Student: The target is an organic solvent tolerance-like N-terminal domain-containing protein from Cytophagales, possibly just one domain of it: MKRFLIYAFACCVLMAAQSTWAQTNKDYPNFSSKKRILYEDAQGDEILELTGNVACETAKVKIRNAQQLFYNKKTGKIIVEGLAKFTTQGKVINRVSNGAKPKRFFFYVNDDTIYIE

The starting binder is a nanobody, numbered sequentially along its chain: EVQLLESGGGLVQPGGSLRLSCAASGRTSSIYAMGWFRQAPGKGREFVATIRLSLGITYYGDSVKGRFTISRDNSKNTAYLQMNSLRAEDTAVYYCAAKLRPDGSPMDPRAYNYWGQGTQVTVSS

In silico complex, binder last:
């Protein structure tokens, strides 16, 4: 069962109006999106769900133009969906047939490896 | 809880078409994606196609790209699989499946939480 923290909607509206890539620091990803929801998943993990022209920047990875992004704050896992553009300082590990632009990939917030599954 | 009901299977000649439907009921607002897997005799379940219900993003198995099209009608909580240019190799039981979580690959059957009972598709002259 997911628990929804209503805080996320009001915060997303304010964040969308005032979001900036410039607040990047080494320990927390810098996000931009049209909509933001913060909730707990069934395992009790805190999930940040971003929707609408999603961008994300860490020290090692840049993501732009995603349709949706899920950030698990406990594990550091970031799942990106919707033909996003990305750059990384590290490796891309692709376990799916080549040729098509990846519609989905993930990475960990303090890591530079992109996984396409 | 989610319940899934497939329909539209049957016997068709090579080169023909079929359309499968999967109607979801119960807690349908919790569904992240709906799709199909298929299982031929003596084989494991093969990924066919899935669709993100809210966003409409689609994923296809390599063996069906260009021939099958997945779509949805959210007002009916229903996913559709249009199967064109059918081949004997498409003969299988087709299972509808629902995925509740973004975690796990949409191509991995172990990432899906609910399953229909299956509908037989047979492609034979």
């Amino acid at each position: 069962m997911k628990r929804f923290l209503i805080y996320a909607f009001a915060c997303c509206v304010l964040m969308a109006a005032q979001s900036t890539w410039a607040q990047t620091n080494k320990d927390y990803p810098n996000f931009s999106s049209k909509k933001r929801i913060l909730y707990e998943d069934a395992q009790g993990d805190e999930i940040l769900e971003l929707t609408g022209n999603v961008a994300c920047e860490t020290a090692k990875v840049k993501i732009r133009n995603a349709q949706q992004l899920f950030y698990n704050k406990k594990t550091g896992k970031i799942i990106v969906e919707g033909l996003a553009k990305f750059t990384t300082q590290g490796k891309v590990i692709n376990r799916v047939s080549n040729g098509a632009k990846p519609k989905r990939f993930f990475f960990y917030v303090n890591d530079d490896t992109i996984y396409i599954e | 809880e989610v319940q899934l009901l497939e329909s539209g299977g049957g016997l068709v000649q090579p080169g023909g078409s079929l359309r499968l439907s999967c109607a979801a009921s119960g807690r349908t607002s919790s569904i992240y994606a709906m799709g199909w897997f298929r299982q031929a005799p003596g084989k494991g379940r093969e990924f066919v196609a899935t669709i993100r219900l809210s966003l409409g993003i689609t994923y296809y198995g390599d063996s069906v790209k260009g021939r099958f099209t997945i779509s949805r009608d959210n007002s009916k909580n229903t996913a559709y699989l249009q199967m064109n240019s059918l081949r004997a190799e498409d003969t299988a039981v087709y299972y509808c499946a629902a995925k509740l979580r973004p975690d796990g690959s949409p191509m991995d059957p172990r990432a899906y939480n609910y399953w229909g009972q299956g509908t037989q598709v047979t492609v034979s002259s």

Where do they meet?

Tutor: Mostly on target strands bearing Gln67, Gln68, Phe70, Lys77, Ile79, Glu81 and Arg104, beside loop residues Lys103 and Glu117. The binder contributes Tyr32 from CDR1, CDR2 residues between Arg52 and Tyr59, and CDR3 residues Pro102 to Pro106. Every structure and outcome here is computed, with no experimental confirmation. Each step alters the reference, meaning the best binder so far.

Student: Does p.Leu55Glu/p.Ile57His/p.Arg101Val leave the target bound more firmly than the starting reference does?

Tutor: No, far less firmly, by prediction. In CDR2, Leu55 rests against target Gln68, and Ile57 against target Gln67, Glu81 and Lys103; CDR3's Arg101 has no steady partner. The variant finds no reliable pose. Making two hydrophobic contacts polar may be responsible, but the three substitutions cannot be separated.

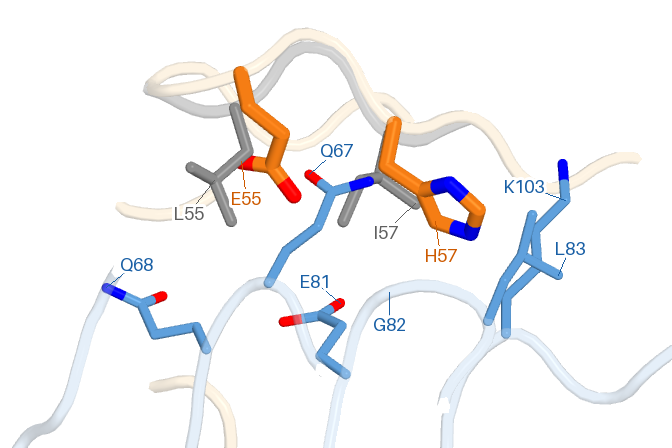
Substitutions p.Leu55Glu/p.Ile57His overlaid on the reference pose near target Gln67, Gln68, Glu81 and Lys103, with old side chains gray, new ones orange and target residues blue. Each close-up shows one of several predicted models, with close polar atoms joined by dashes; some don't hold up in repeat predictions, and the text doesn't count them.

Student: What is your verdict on p.Thr58Asp/p.Asp103Trp/p.Gly104Glu: a help, a hindrance or neither?

Tutor: A help to predicted binding, and this becomes the reference. Asp58 keeps threonine's backbone hydrogen bond to target Lys103 and adds a salt bridge. Trp103 gives up aspartate's salt bridge to target Lys77, but lies against target Ile47, Phe70, Tyr71, Asn72, Lys77 and Ile79, with backbone hydrogen bonds to Lys77 and Arg104. Glu104 retains glycine's backbone bond to target Arg104, which binder Tyr32 now also hydrogen-bonds. A broad ring plausibly suits that largely nonpolar patch, though this step credits no single substitution.

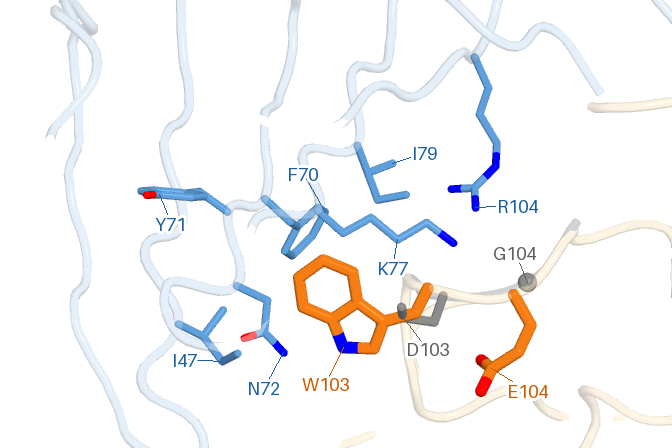
Substitutions p.Asp103Trp/p.Gly104Glu with target Ile47, Phe70, Lys77, Ile79 and Arg104.

Student: True or false: with p.Tyr32Phe, the binder no longer binds as well as the reference.

Tutor: True, it is predicted to bind much less well. Phenylalanine still touches target Phe70, but loses tyrosine's packing against target Glu81 and its hydrogen bonds to Glu81 and Arg104. A new salt bridge from binder Arg101 to target Asp41 does not compensate. The hydroxyl appears crucial.

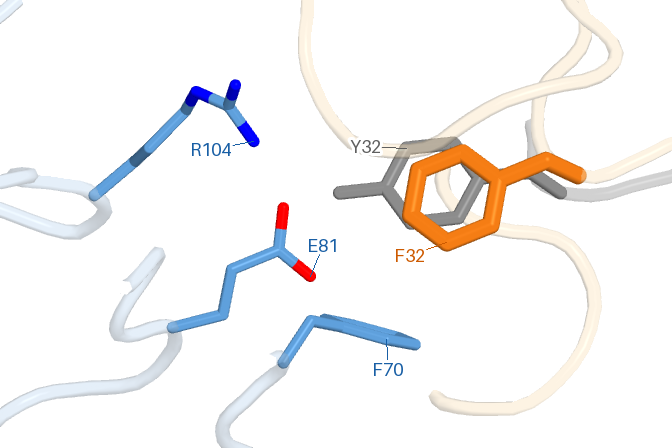
Substitution p.Tyr32Phe with target Phe70, Glu81 and Arg104.

Student: Tell me whether p.Asp58Trp leaves the binder holding the target better or worse.

Tutor: Much worse, as modelled. Asp58 pairs with target Lys103, and with tryptophan no dependable pose emerges. Lost charge and added bulk could both matter.

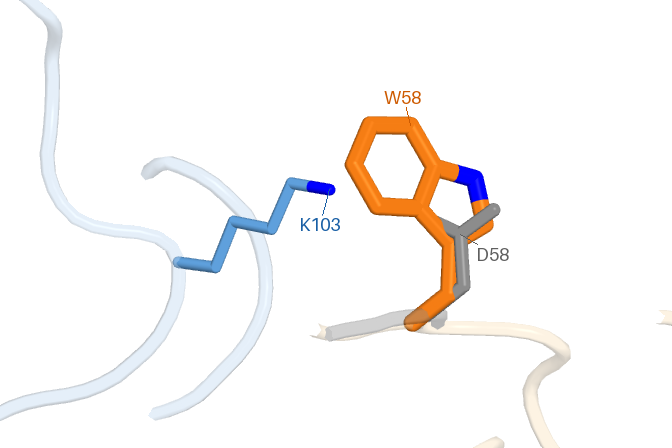
Substitution p.Asp58Trp overlaid on the reference pose beside target Lys103.

Student: I'm curious whether p.Arg101Thr/p.Trp103Val/p.Met107Arg gives a firmer hold.

Tutor: No, the expected hold is far weaker, with no trustworthy placement. In the reference, Arg101 only grazes target Gln43, and Met107 target Glu117, while Trp103 covers the patch around target Phe70 and Ile79. Shrinking it to valine is the likeliest cause, though not an isolated one.

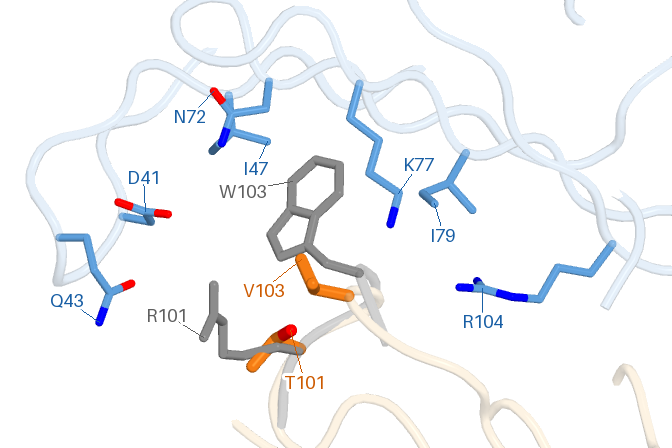
Substitutions p.Arg101Thr/p.Trp103Val overlaid on the reference pose near target Gln43, Ile47, Lys77 and Ile79.

Student: Is p.Tyr59Asp/p.Pro102Val/p.Glu104Leu a help or a hindrance?

Tutor: A large hindrance in the prediction, which settles on no convincing complex. Tyr59 hydrogen-bonds target Glu81 and leans on target Lys103 and Arg104. Pro102 touches target Phe70 and, like Glu104, makes a backbone bond to target Arg104. Aspartate might repel Glu81, and losing proline might loosen CDR3.

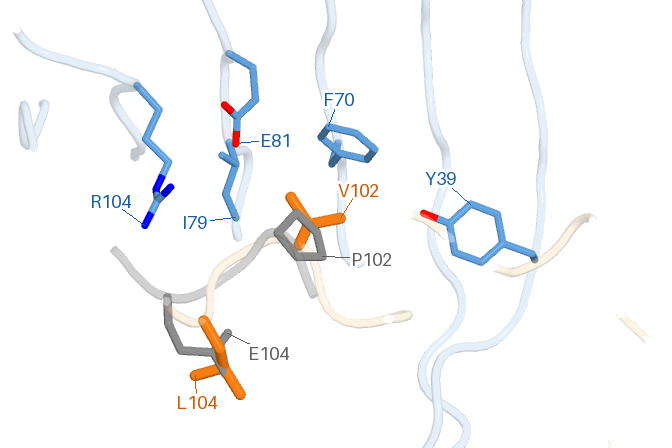
Substitutions p.Pro102Val/p.Glu104Leu with target Phe70, Ile79, Glu81 and Arg104.

Student: True or false: p.Asp58Tyr binds less well than the reference.

Tutor: True, predicted binding falls sharply, and the pose becomes uncertain. Like tryptophan, tyrosine cannot form aspartate's salt bridge to target Lys103. Since the starting threonine does allow a pose, I infer that size matters alongside charge.

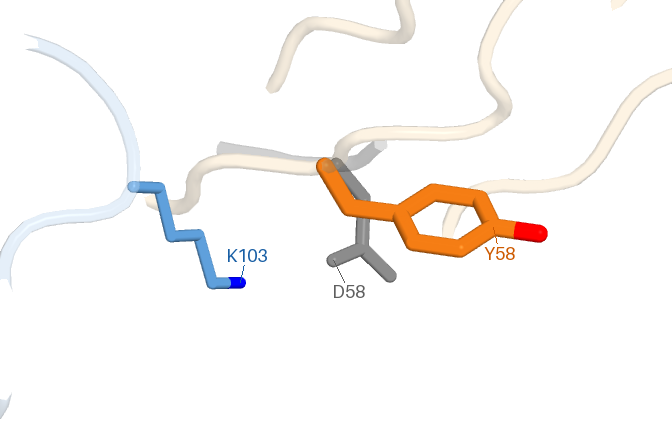
Substitution p.Asp58Tyr overlaid on the reference pose beside target Lys103.

Student: Better or worse with p.Arg52His?

Tutor: Far worse, by computation. Arg52 hydrogen-bonds target Gln68 and forms a salt bridge with target Glu81; the histidine variant has no credible pose. Being shorter and mostly neutral, histidine probably cannot serve both partners.

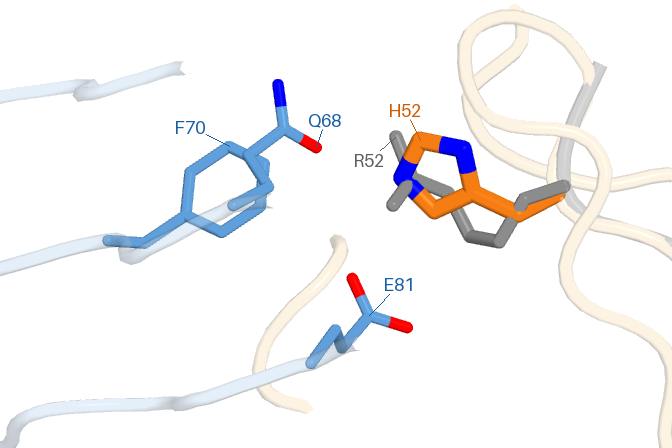
Substitution p.Arg52His overlaid on the reference pose near target Gln68, Phe70 and Glu81.

Student: Does p.Ile57Tyr/p.Ser105Phe/p.Pro106Gly grip the target more firmly?

Tutor: No, the modelled grip is much weaker, without a reliable arrangement. Ile57 sits against target Gln67, Glu81 and Lys103, Ser105 brushes target Arg104 and Glu117, and Pro106 rests on that arginine. The new rings may crowd the interface, or glycine may make CDR3 too flexible.

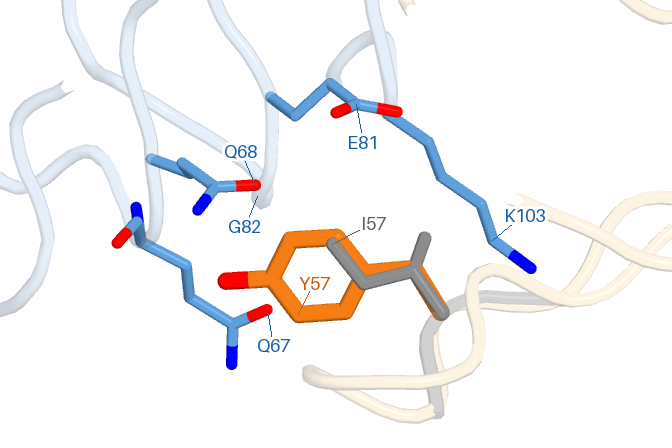
Substitution p.Ile57Tyr overlaid on the reference pose near target Gln67, Glu81 and Lys103.

Student: Your verdict on p.Arg52Ser/p.Trp103Asp/p.Glu104Ala?

Tutor: A major hindrance to predicted binding, leaving no dependable pose. It removes the arginine that pairs with target Glu81, the ring against target Phe70 and Ile79, and the acid near target Arg104. The starting binder manages with Asp103, so that substitution may not be the whole explanation.

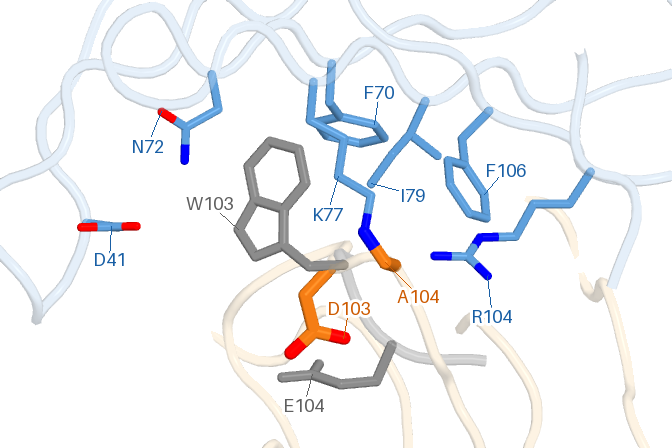
Substitutions p.Trp103Asp/p.Glu104Ala with target Phe70, Lys77, Ile79 and Arg104.

Student: True or false: p.Glu104Met falls short of the reference.

Tutor: True, by a wide predicted margin, and the binder cannot be placed reliably. Glu104 shows only a backbone hydrogen bond to target Arg104, which methionine could in principle keep, so the contacts do not explain this. Attraction between acid and arginine is a possibility.

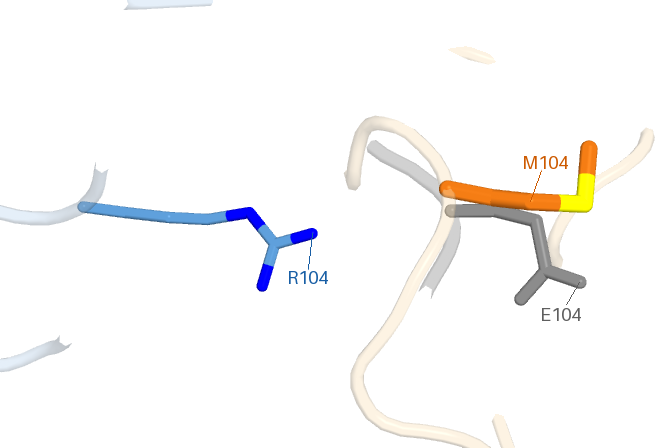
Substitution p.Glu104Met overlaid on the reference pose beside target Arg104.

Student: Tell me whether the binder fares better or worse than the reference with p.Tyr32Leu.

Tutor: Much worse, according to the prediction. Leucine has neither the ring that meets target Phe70 nor the hydroxyl for target Glu81 and Arg104. Phenylalanine retains a pose and leucine does not, suggesting that the ring contributes too.

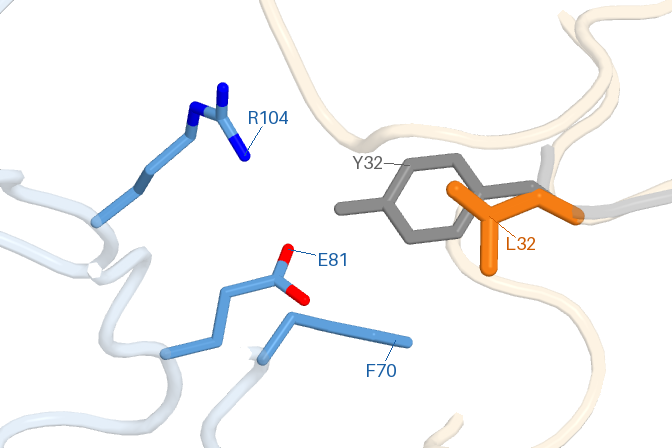
Substitution p.Tyr32Leu overlaid on the reference pose near target Phe70, Glu81 and Arg104.

Student: Is the target held more firmly with p.Leu55Ile?

Tutor: Yes, more firmly in the prediction, and this becomes the reference. Both side chains lie against target Gln68, so the contacts do not reveal why. Isoleucine branches closer to the backbone, which may improve the fit or steady CDR2.

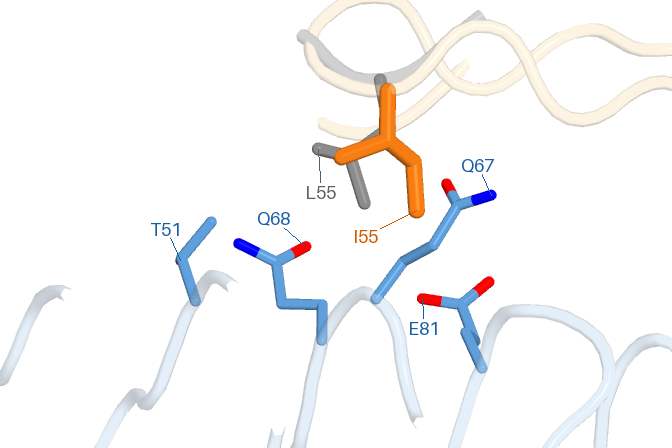
Substitution p.Leu55Ile with target Thr51, Gln67, Gln68 and Glu81.

Student: Help, hindrance or neither for p.Tyr32Glu/p.Arg52Lys/p.Pro106Asp?

Tutor: A severe hindrance, as computed, with no convincing pose. Tyr32 and Arg52 both engage target Glu81, and Pro106 rests on target Arg104. Glutamate could repel Glu81, lysine offers fewer hydrogen-bonding options than arginine, and aspartate lacks proline's rigidity. Their shares of the loss are unknown.

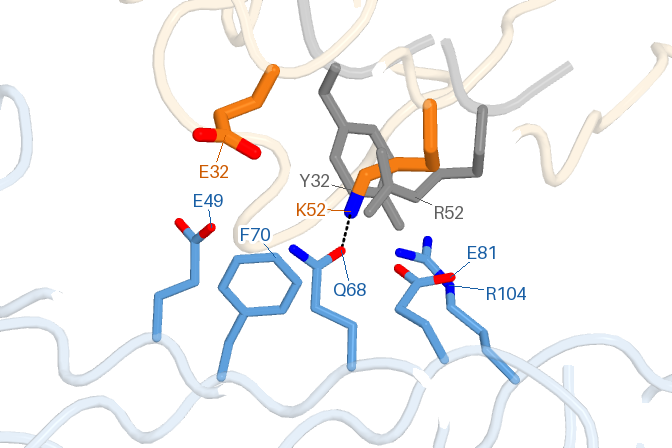
Substitutions p.Tyr32Glu/p.Arg52Lys with target Gln68, Phe70, Glu81 and Arg104.

Student: True or false: p.Ser54Arg/p.Trp103Leu/p.Ser105Lys weakens binding.

Tutor: True, greatly so by prediction, and the placement is unreliable. Ser54 only skims target Gln68, and Ser105 target Arg104 and Glu117. Leucine probably covers less of the target's Phe70 patch than tryptophan does, while the new lysine may repel target Arg104.

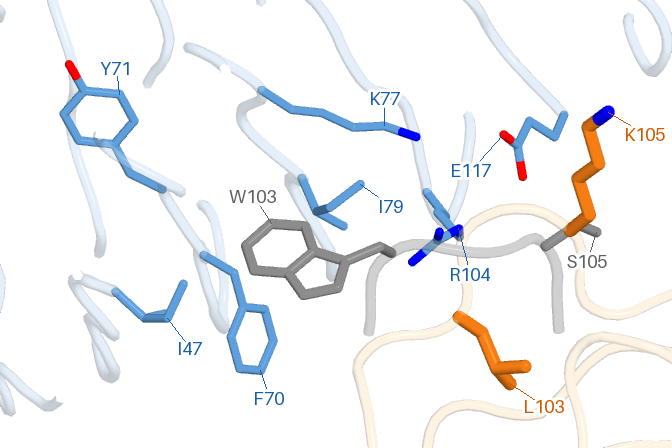
Substitutions p.Trp103Leu/p.Ser105Lys overlaid on the reference pose near target Phe70, Ile79, Arg104 and Glu117.

Student: Tell me whether p.Ile55Val/p.Tyr59Phe/p.Glu104Ser binds better or worse.

Tutor: Far worse in the model, which finds no trustworthy pose. The step trims the side chain against target Gln68, deletes a hydroxyl that bonds target Glu81, and removes the acid near target Arg104. Each looks modest, but any could matter.

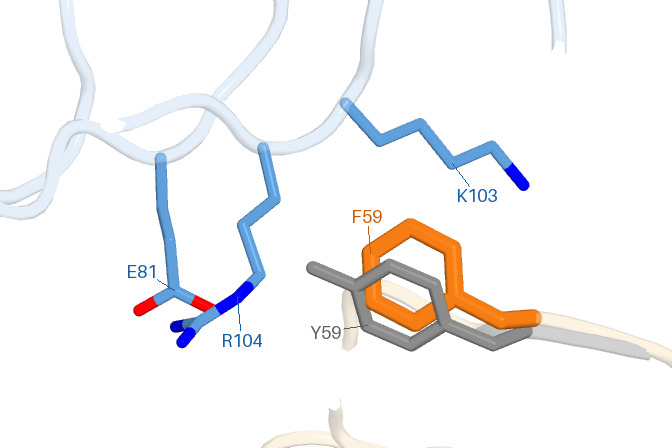
Substitution p.Tyr59Phe overlaid on the reference pose near target Glu81, Lys103 and Arg104.

Student: Does p.Glu104Gly leave the target bound more firmly?

Tutor: No, predicted binding is far weaker, with no reliable pose. That is striking, because the starting glycine makes the same backbone bond to target Arg104 as glutamate. The contacts offer no explanation. Together with methionine's result, it suggests that the glutamate side chain matters once Asp58 and Trp103 are present.

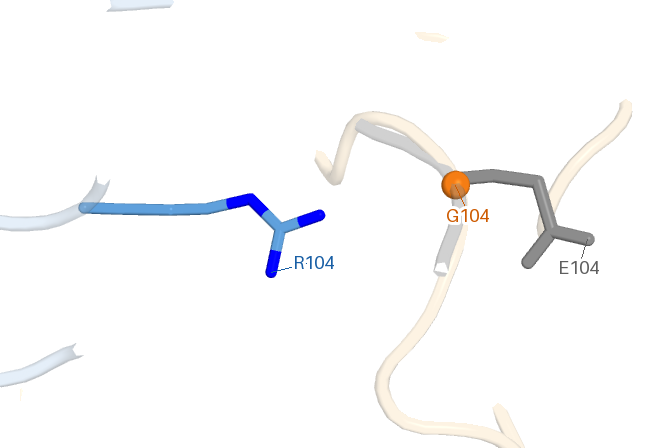
Substitution p.Glu104Gly overlaid on the reference pose beside target Arg104.

Student: Which design is best overall?

Tutor: The one carrying p.Leu55Ile/p.Thr58Asp/p.Asp103Trp/p.Gly104Glu, predicted to bind far better than the start, through a confidently modelled interface: EVQLLESGGGLVQPGGSLRLSCAASGRTSSIYAMGWFRQAPGKGREFVATIRLSIGIDYYGDSVKGRFTISRDNSKNTAYLQMNSLRAEDTAVYYCAAKLRPWESPMDPRAYNYWGQGTQVTVSS

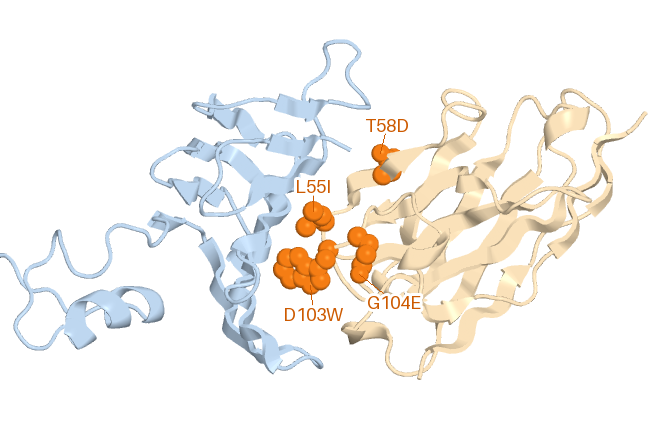
The whole final complex, with the target pale blue, the binder pale orange and side chains that differ from the start as orange spheres.

Student: So what does this target want from a binder?

Tutor: The predictions favor surrounding target Glu81 with hydrogen-bond donors: binder Tyr32 with its hydroxyl, the long, positive Arg52, and probably Tyr59. They favor acids at binder positions 58 and 104, near target Lys103 and Arg104 respectively, and isoleucine over leucine at 55, against target Gln68. Binder Trp103 spans the patch around target Ile47, Phe70 and Ile79, while Ile57, Pro102 and Pro106 supply further packing, although these four are never varied alone.

They disfavor losing the hydroxyl at binder position 32, histidine at 52, bulky aromatics at 58, and methionine or glycine in place of Glu104. With less certainty, they also argue against shrinking Trp103 or placing acids next to target Glu81.